# Substitutions in a minibinder against a bacterial SnoaL-like protein

The starting design was an 86-residue helical minibinder that rested its second and third helices against a bacterial SnoaL-like domain-containing protein. All structures were predicted, and all outcomes were computed from their interfaces rather than measured.

Target sequence: MSQIDYVAFAQRFVAAIQAGDAEAVRAFYASDAKIWHNIDHIEQTVDQNLKSLAWFVRTLPDRTYRVQRIAPLPDGFLQQHVLEATLPNGERWAMDACVVVRVENGKITRLDEYLDSAKTAQLVAATR

Starting binder sequence: GALEILEKVRKKPSKNKIQAAYRATNQVLGLTEDEEVQDRLVFFYFELVVLKDKPDYTDEEVEEIFEKFKSLVYFYEEMKKLREAQ

A model of the two together, with the target as the first chain:
């Protein structure tokens, strides 16, 4: 039986995220997928997470994902990247992140994101 | 609806109210397609994340955070009423 090419999957996924196309991104998720972040330990639904993405699209229109590494896992992939943008106050901003993604039946069922809380604080300060 | 969510947070003991507000913010975010409401909810959420570095909150500080959440829920209700009046 063929294995899913998780590196190719991850590349298509981050391209949809980069484009800010919420419906394209939704298509990657199982309907009951959970998205979790280390900064709050809360599991978001797909709908909740896509509204957060829409906020980033409106707030940081030049946001760019610089992918450092994609590594396949037995049941998904790991991606390391830097999210870069110009903050509303004009400063350049860069946040290191690592996502661990579980894929089942061709859909994401779980995404765990580990991100830099100090950079989150910088973003909040610049958007006040 | 969002008023029921607000009441559930109001009833939580002070020690649980901040965590309840995190969850409730995401629940209200799920109820709205209004971008202005979404932006305020997401920003408030990030403010809470930044404030988590404080190791202890007084009961007064917890209630101040709750009052900010309450004002966001009322803003959501106002915007919803405006849209329904169209």
């Amino acid at each position: 039986m063929s294995q899913i090419d998780y590196v190719a999957f991850a590349q298509r996924f981050v391209a949809a995220i980069q484009a800010g196309d919420a419906e394209a991104v939704r298509a990657f998720y199982a309907s009951d997928a959970k998205i979790w972040h280390n900064i709050d330990h809360i599991e978001q639904t797909v709908d909740q997470n896509l509204k957060s993405l829409a906020w980033f699209v409106r707030t940081l229109p030049d946001r760019t994902y610089r992918v450092q590494r994609i590594a396949p896992l037995p049941d998904g992939f790991l991606q390391q990247h830097v999210l870069e943008a110009t903050l509303p106050n004009g400063e350049r901003w860069a946040m290191d992140a690592c996502v661990v993604v579980r894929v089942e039946n061709g859909k994401i069922t779980r995404l765990d994101e580990y991100l830099d809380s100090a950079k989150t604080a910088q973003l909040v300060a610049a958007t006040r | 609806g969002a008023l029921e969510i607000l009441e559930k947070v109001r009833k939580k003991p002070s020690k649980n109210k901040i965590q309840a507000a995190y969850r409730a913010t995401n629940q209200v975010l799920g109820l709205t397609e209004d971008e202005e409401v979404q932006d305020r909810l997401v920003f408030f959420y990030f403010e809470l994340v930044v404030l988590k570095d404080k190791p202890d909150y007084t009961d007064e500080e917890v209630e101040e955070i709750f009052e900010k959440f309450k004002s966001l829920v009322y803003f959501y209700e106002e915007m919803k009423k405006l849209r329904e009046a169209q």

Binder helix 3 laid Val42, Phe43, Phe46, Val49 and Val50 across a largely hydrophobic target surface that included Ile39, Trp55, Phe56 and Val124. Binder Glu35 and Asp39 formed salt bridges with target Arg58, as did binder Glu47 with target Arg128. Helix 2 and the following loop met the target's Ile42, Gln44, Gln48 and Lys51. Every substitution below was made in the binder.

## 1. Thr32Ser and Gln38Asn

Together, Thr32Ser and Gln38Asn were computed to be strongly favorable, and this design became the parent sequence. Both smaller residues preserved the earlier contacts with target Lys51: a backbone hydrogen bond from loop position 32 and packing from position 38 in helix 3. Binder Phe43 gained packing against target Trp55, while binder Glu33 lost its salt bridge to Lys51. The aromatic contact may have helped, but neither substitution could be credited alone.

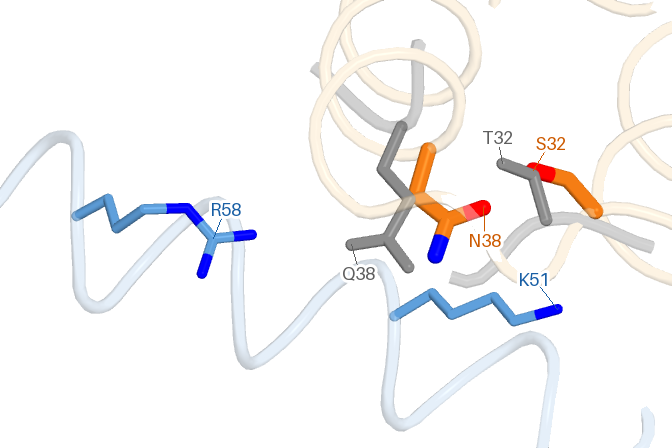
Thr32Ser and Gln38Asn near target Lys51 and Arg58, with old side chains gray, new ones orange and target residues blue. Only one of the repeated predictions is pictured each time, with dashes for its possible hydrogen bonds; the text follows the consensus of the predictions, so the two can differ.

## 2. Asp39Glu

Asp39Glu was computed to be unfavorable and was not kept. The longer acid in helix 3 still paired with target Arg58, but packed against that arginine instead of target Trp55. Aspartate's shorter reach apparently served both neighbors better.

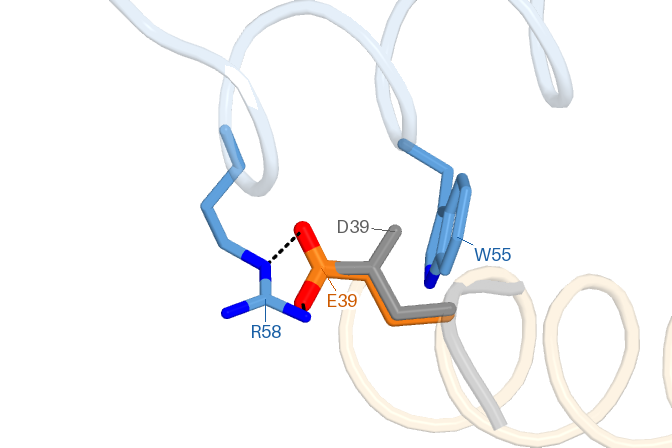
Asp39Glu beside target Trp55 and Arg58.

## 3. Glu47Ala

The computed effect of Glu47Ala was unfavorable, so the parent sequence stood. Alanine in helix 3 only grazed target Val124 and could not replace the salt bridge to target Arg128, a likely source of the penalty. Binder Leu29 and Ser32 also lost their backbone hydrogen bonds to target Lys51.

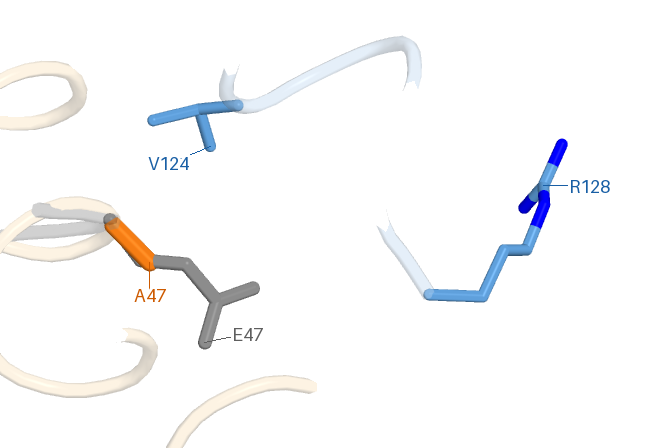
Glu47Ala with target Val124 and Arg128.

## 4. Glu35Ile

Glu35Ile was computed to be neutral and was not adopted. Glutamate, early in helix 3, had packed against target Arg58 and paired with its charge, whereas isoleucine scarcely reached it. That bridge seemed dispensable, perhaps because binder Asp39 engaged the same arginine.

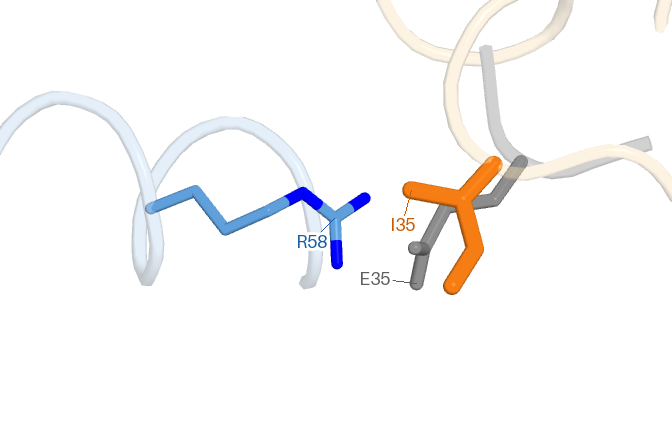
Glu35Ile next to target Arg58.

## 5. Tyr22Trp and Phe43Tyr

Combining Tyr22Trp with Phe43Tyr was computed to be unfavorable, and both were dropped. In helix 2, tryptophan still lay against target Asp40 and Ile42 but lost tyrosine's hydrogen bond to the Asp40 backbone. In helix 3, Tyr43 retained packing with target Trp55, Val124, Thr127 and Arg128 and added a hydrogen bond to the Val124 backbone. These contacts did not reveal which substitution was costly.

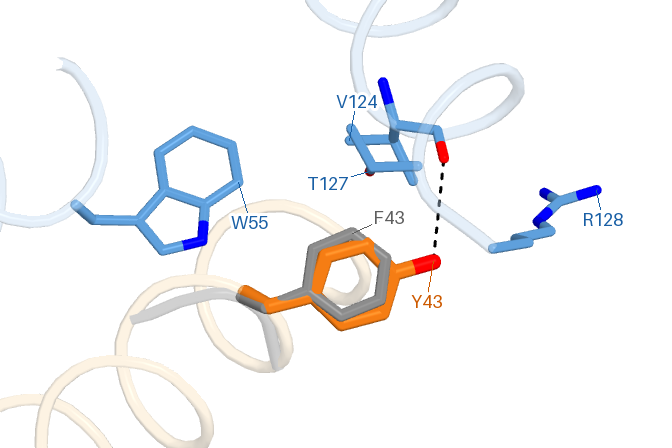
Phe43Tyr among target Trp55, Val124, Thr127 and Arg128.

## 6. Tyr22Leu and Phe43Tyr

Tyr22Leu with Phe43Tyr made little computed difference, leaving the parent sequence unchanged. Leu22 had no persistent target contact, and Tyr43 packed only against target Thr127. Binder Gln19 gained a hydrogen bond to the backbone of target Asp40, and binder Asn26 gained packing against target Ile42 and Gln44. Hydrogen bonds to target Lys51 and Ile39 disappeared, so gains and losses may have canceled.

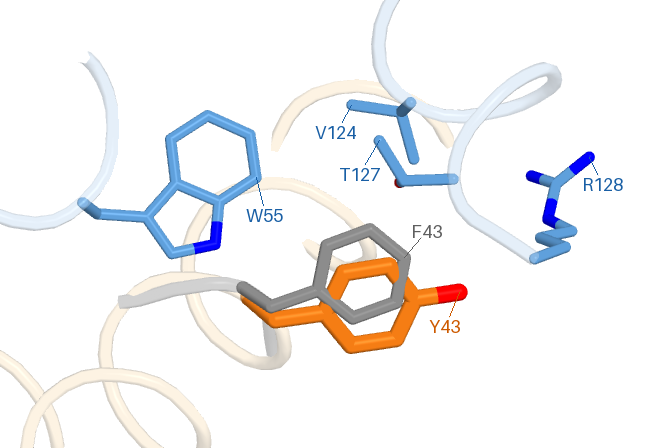
Phe43Tyr with target Trp55, Val124, Thr127 and Arg128.

## 7. Arg23Thr

Arg23Thr was computed to be unfavorable and was discarded. Arginine had reached from helix 2 to pack against Ile42 on a target strand, which threonine hardly met. Arginine's long hydrocarbon stem probably supplied useful nonpolar contact.

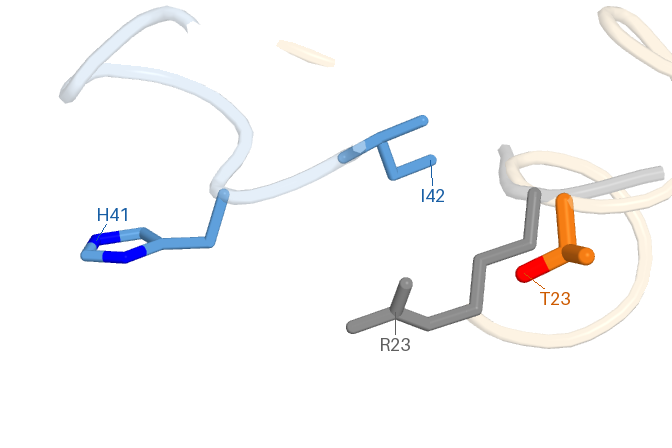
Arg23Thr near target His41 and Ile42.

## 8. Phe43Trp and Tyr45Ile

The design carrying Phe43Trp and Tyr45Ile, both in helix 3, was computed to be strongly unfavorable and was set aside. In the parent sequence, Phe43 sat among target Trp55, Val124, Thr127 and Arg128, while Tyr45 hydrogen-bonded to target Asp40 and touched target Ile42. The variant could not be placed reliably on the target, so crowding by the larger tryptophan remained a conjecture.

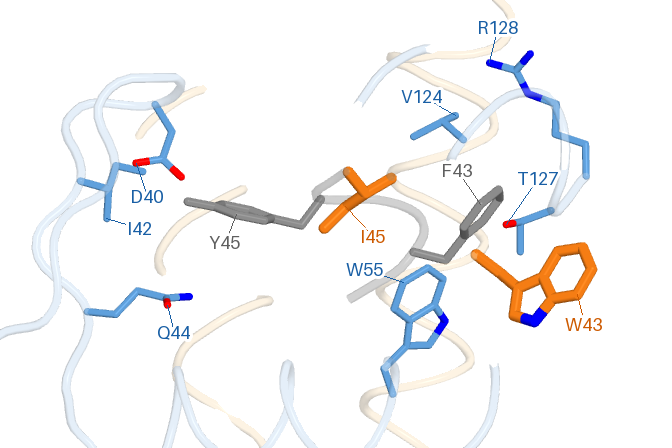
Phe43Trp and Tyr45Ile overlaid on the parent's pose, with target Asp40, Ile42, Gln44, Trp55, Val124, Thr127 and Arg128.

## 9. Lys12Thr and Tyr22Leu

Lys12Thr and Tyr22Leu were jointly computed to be favorable, and both entered the parent sequence. Loop position 12 had no lasting target contact before or after. Leu22 only brushed target Asp40 and Ile42, giving up tyrosine's packing and hydrogen bond, so the contacts did not explain the gain. Comparison with design 6 suggested that Phe43Tyr had been a burden there, that Lys12Thr helped here, or both.

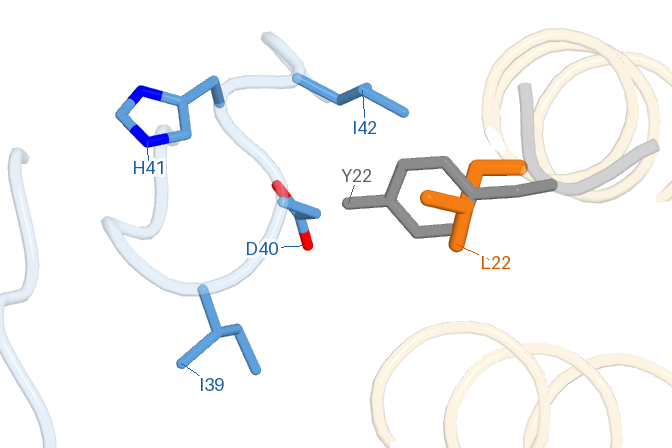
Tyr22Leu beside target Ile39, Asp40, His41 and Ile42.

## 10. Arg23Ile and Glu78Lys

The pair Arg23Ile and Glu78Lys was computed to be neutral and was not retained. Unlike threonine, isoleucine maintained packing against target Ile42, consistent with position 23 needing nonpolar reach more than charge. Position 78 in helix 4 stayed out of the interface. Binder Asn26 lost some contact with target Gln48, and binder Phe43 left target Trp55, without evident net cost.

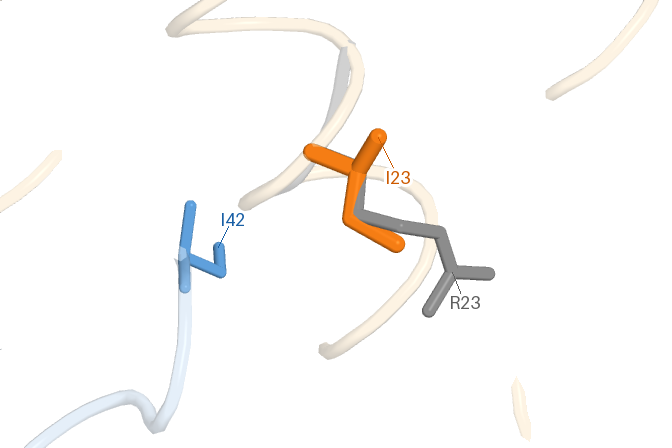
Arg23Ile alongside target Ile42.

## 11. Ser14Ile

Ser14Ile had no appreciable computed effect, and serine stayed. Neither residue at this helix 2 position engaged the target, and new packing between binder Phe46 and target Thr120 brought no apparent benefit.

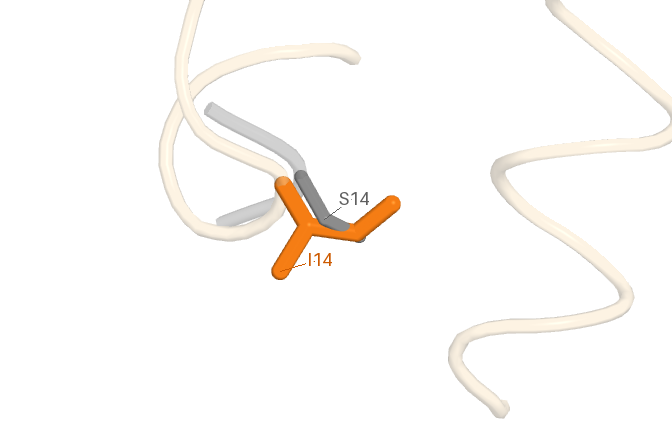
Ser14Ile, with no target residue near enough to be drawn.

## 12. Leu29Asn and Val50Phe

Leu29Asn with Val50Phe was computed to be strongly unfavorable, and the parent sequence remained. In helix 2, Asn29 kept leucine's contacts with target Lys51 but not its packing against target Gln48. In helix 3, Val50 had rested on target Ala121 and Val124, whereas Phe50 met Thr120 and Ala121. Binder Gly30 and Phe46 gained contacts, but binder Val42 and Phe43 parted from target Ser52 and Trp55, respectively. Either the loss of leucine or the bulky ring could have disturbed the fit.

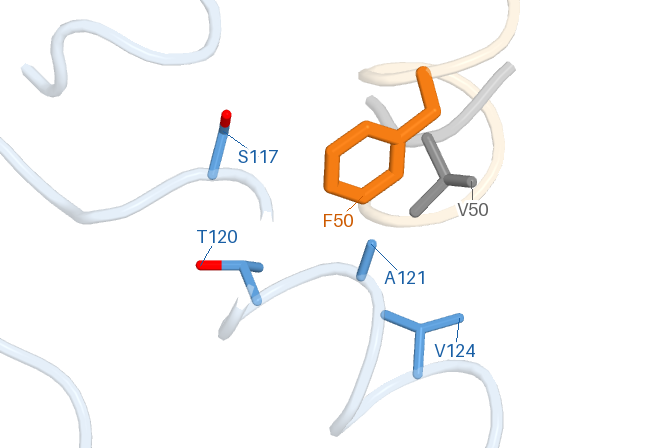
Val50Phe facing target Ser117, Thr120, Ala121 and Val124.

## 13. Asn26Thr and Leu29Tyr

The computed outcome for Asn26Thr and Leu29Tyr, both in helix 2, was strongly unfavorable, and neither was kept. Asn26 had packed and hydrogen-bonded with target Gln44 and Gln48, but threonine retained only a backbone bond to Gln48. Tyr29 preserved leucine's contacts and added hydrogen bonds to target Gln44 and Ser52, while binder Arg23 lost its packing on target Ile42. The new bonds apparently could not offset the missing amide, the added bulk, or both.

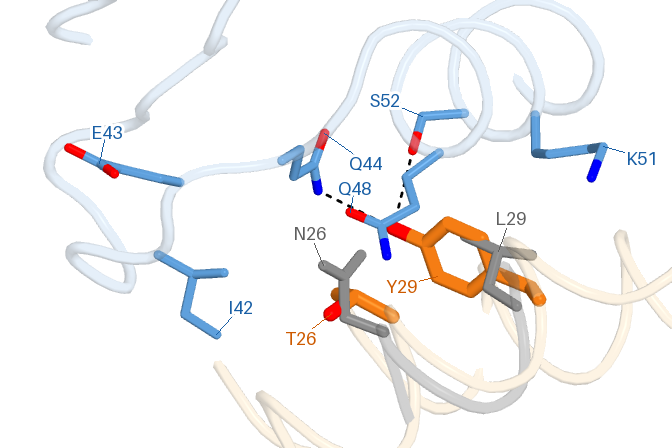
Asn26Thr and Leu29Tyr near target Ile42, Gln44, Gln48, Lys51 and Ser52.

## 14. Gln27Ile and Lys68Leu

Gln27Ile and Lys68Leu together were computed to be neutral and were not carried forward. Position 27 in helix 2 merely skimmed target Gln48 with either residue. Leu68 removed a helix 4 positive charge near target Arg128, and binder Glu47 gained packing against target Val124. Any repulsion relieved was probably minor.

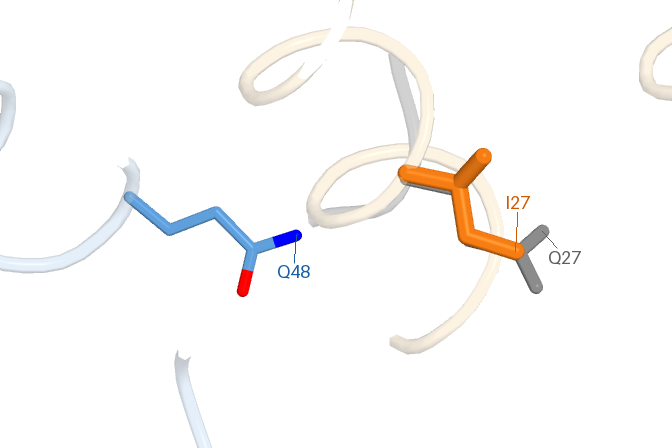
Gln27Ile near target Gln48.

## 15. Asn38Asp

Asn38Asp left the computed outcome essentially unchanged, so asparagine remained. Aspartate in helix 3 kept the packing against target Lys51 and added a salt bridge to it. The cost of stripping water from both charges may have offset their attraction.

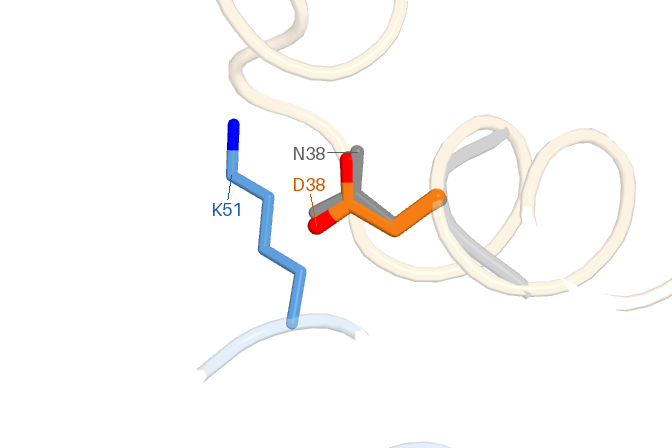
Asn38Asp beside target Lys51.

## 16. Tyr45Ile

Tyr45Ile was computed to be favorable and was kept. Tyrosine in helix 3 had hydrogen-bonded to target Asp40 and packed against Asp40 and Ile42, whereas isoleucine only grazed target Asp40 and Gln44. Binder Leu22 now packed against Asp40 and Ile42, and binder Asn26 reached Ile42 while losing some contact with target Gln48. Removing the ring may have let helix 2 settle closer. The result also implicated Phe43Trp in design 8, although the parent sequence differed.

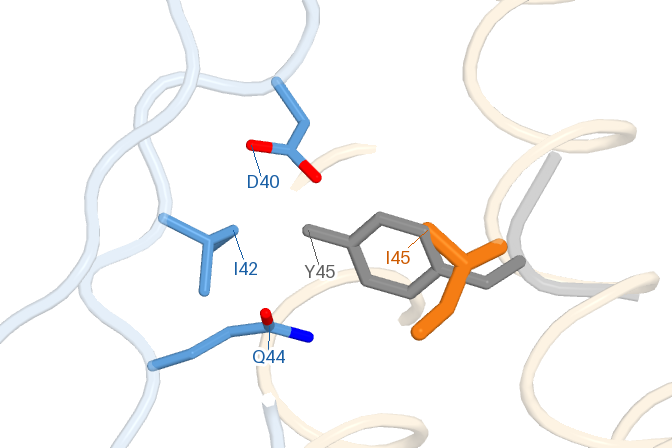
Tyr45Ile with target Asp40, Ile42 and Gln44.

## The final design and the target's preferences

Design 16 was the best overall. It carried Lys12Thr, Tyr22Leu, Thr32Ser, Gln38Asn and Tyr45Ile, had a confidently predicted interface, and was computed to be far more favorable than the start.

Final binder sequence: GALEILEKVRKTPSKNKIQAALRATNQVLGLSEDEEVNDRLVFFIFELVVLKDKPDYTDEEVEEIFEKFKSLVYFYEEMKKLREAQ

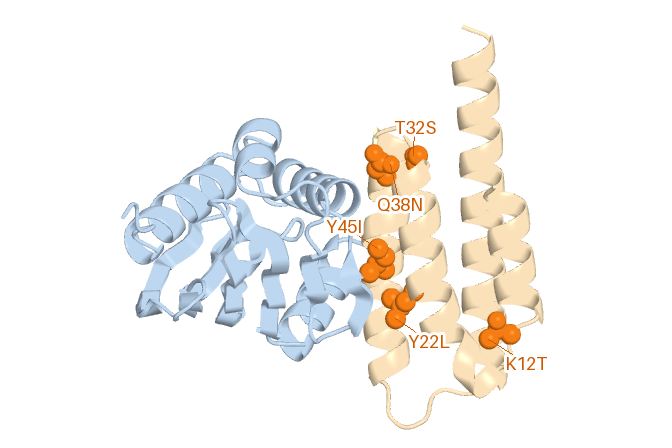
The final complex, with the target pale blue, the binder pale orange and side chains that differ from the start as orange spheres.

The predictions favored a hydrophobic face on binder helix 3, with Val42, Phe43, Phe46, Val49 and Val50 covering the target around Ile39, Trp55 and Val124. They also favored two binder acids at its edge: the short Asp39 for target Arg58, and Glu47 for target Arg128. Salt bridges from binder positions 35 and 38 mattered little.

Around target Ile42, the preferred binder had leucine at 22, nonpolar reach at 23 and isoleucine rather than tyrosine at 45. Binder Asn26 offered an amide to target Gln44, while binder Leu29, Ser32 and Asn38 surrounded target Lys51.

The predictions argued against lengthening binder Asp39, removing the acid at 47 or placing threonine at 23. Tryptophan at 22 or 43, tyrosine at 29 and phenylalanine at 50 also appeared only in unfavorable designs, although each came with a second substitution.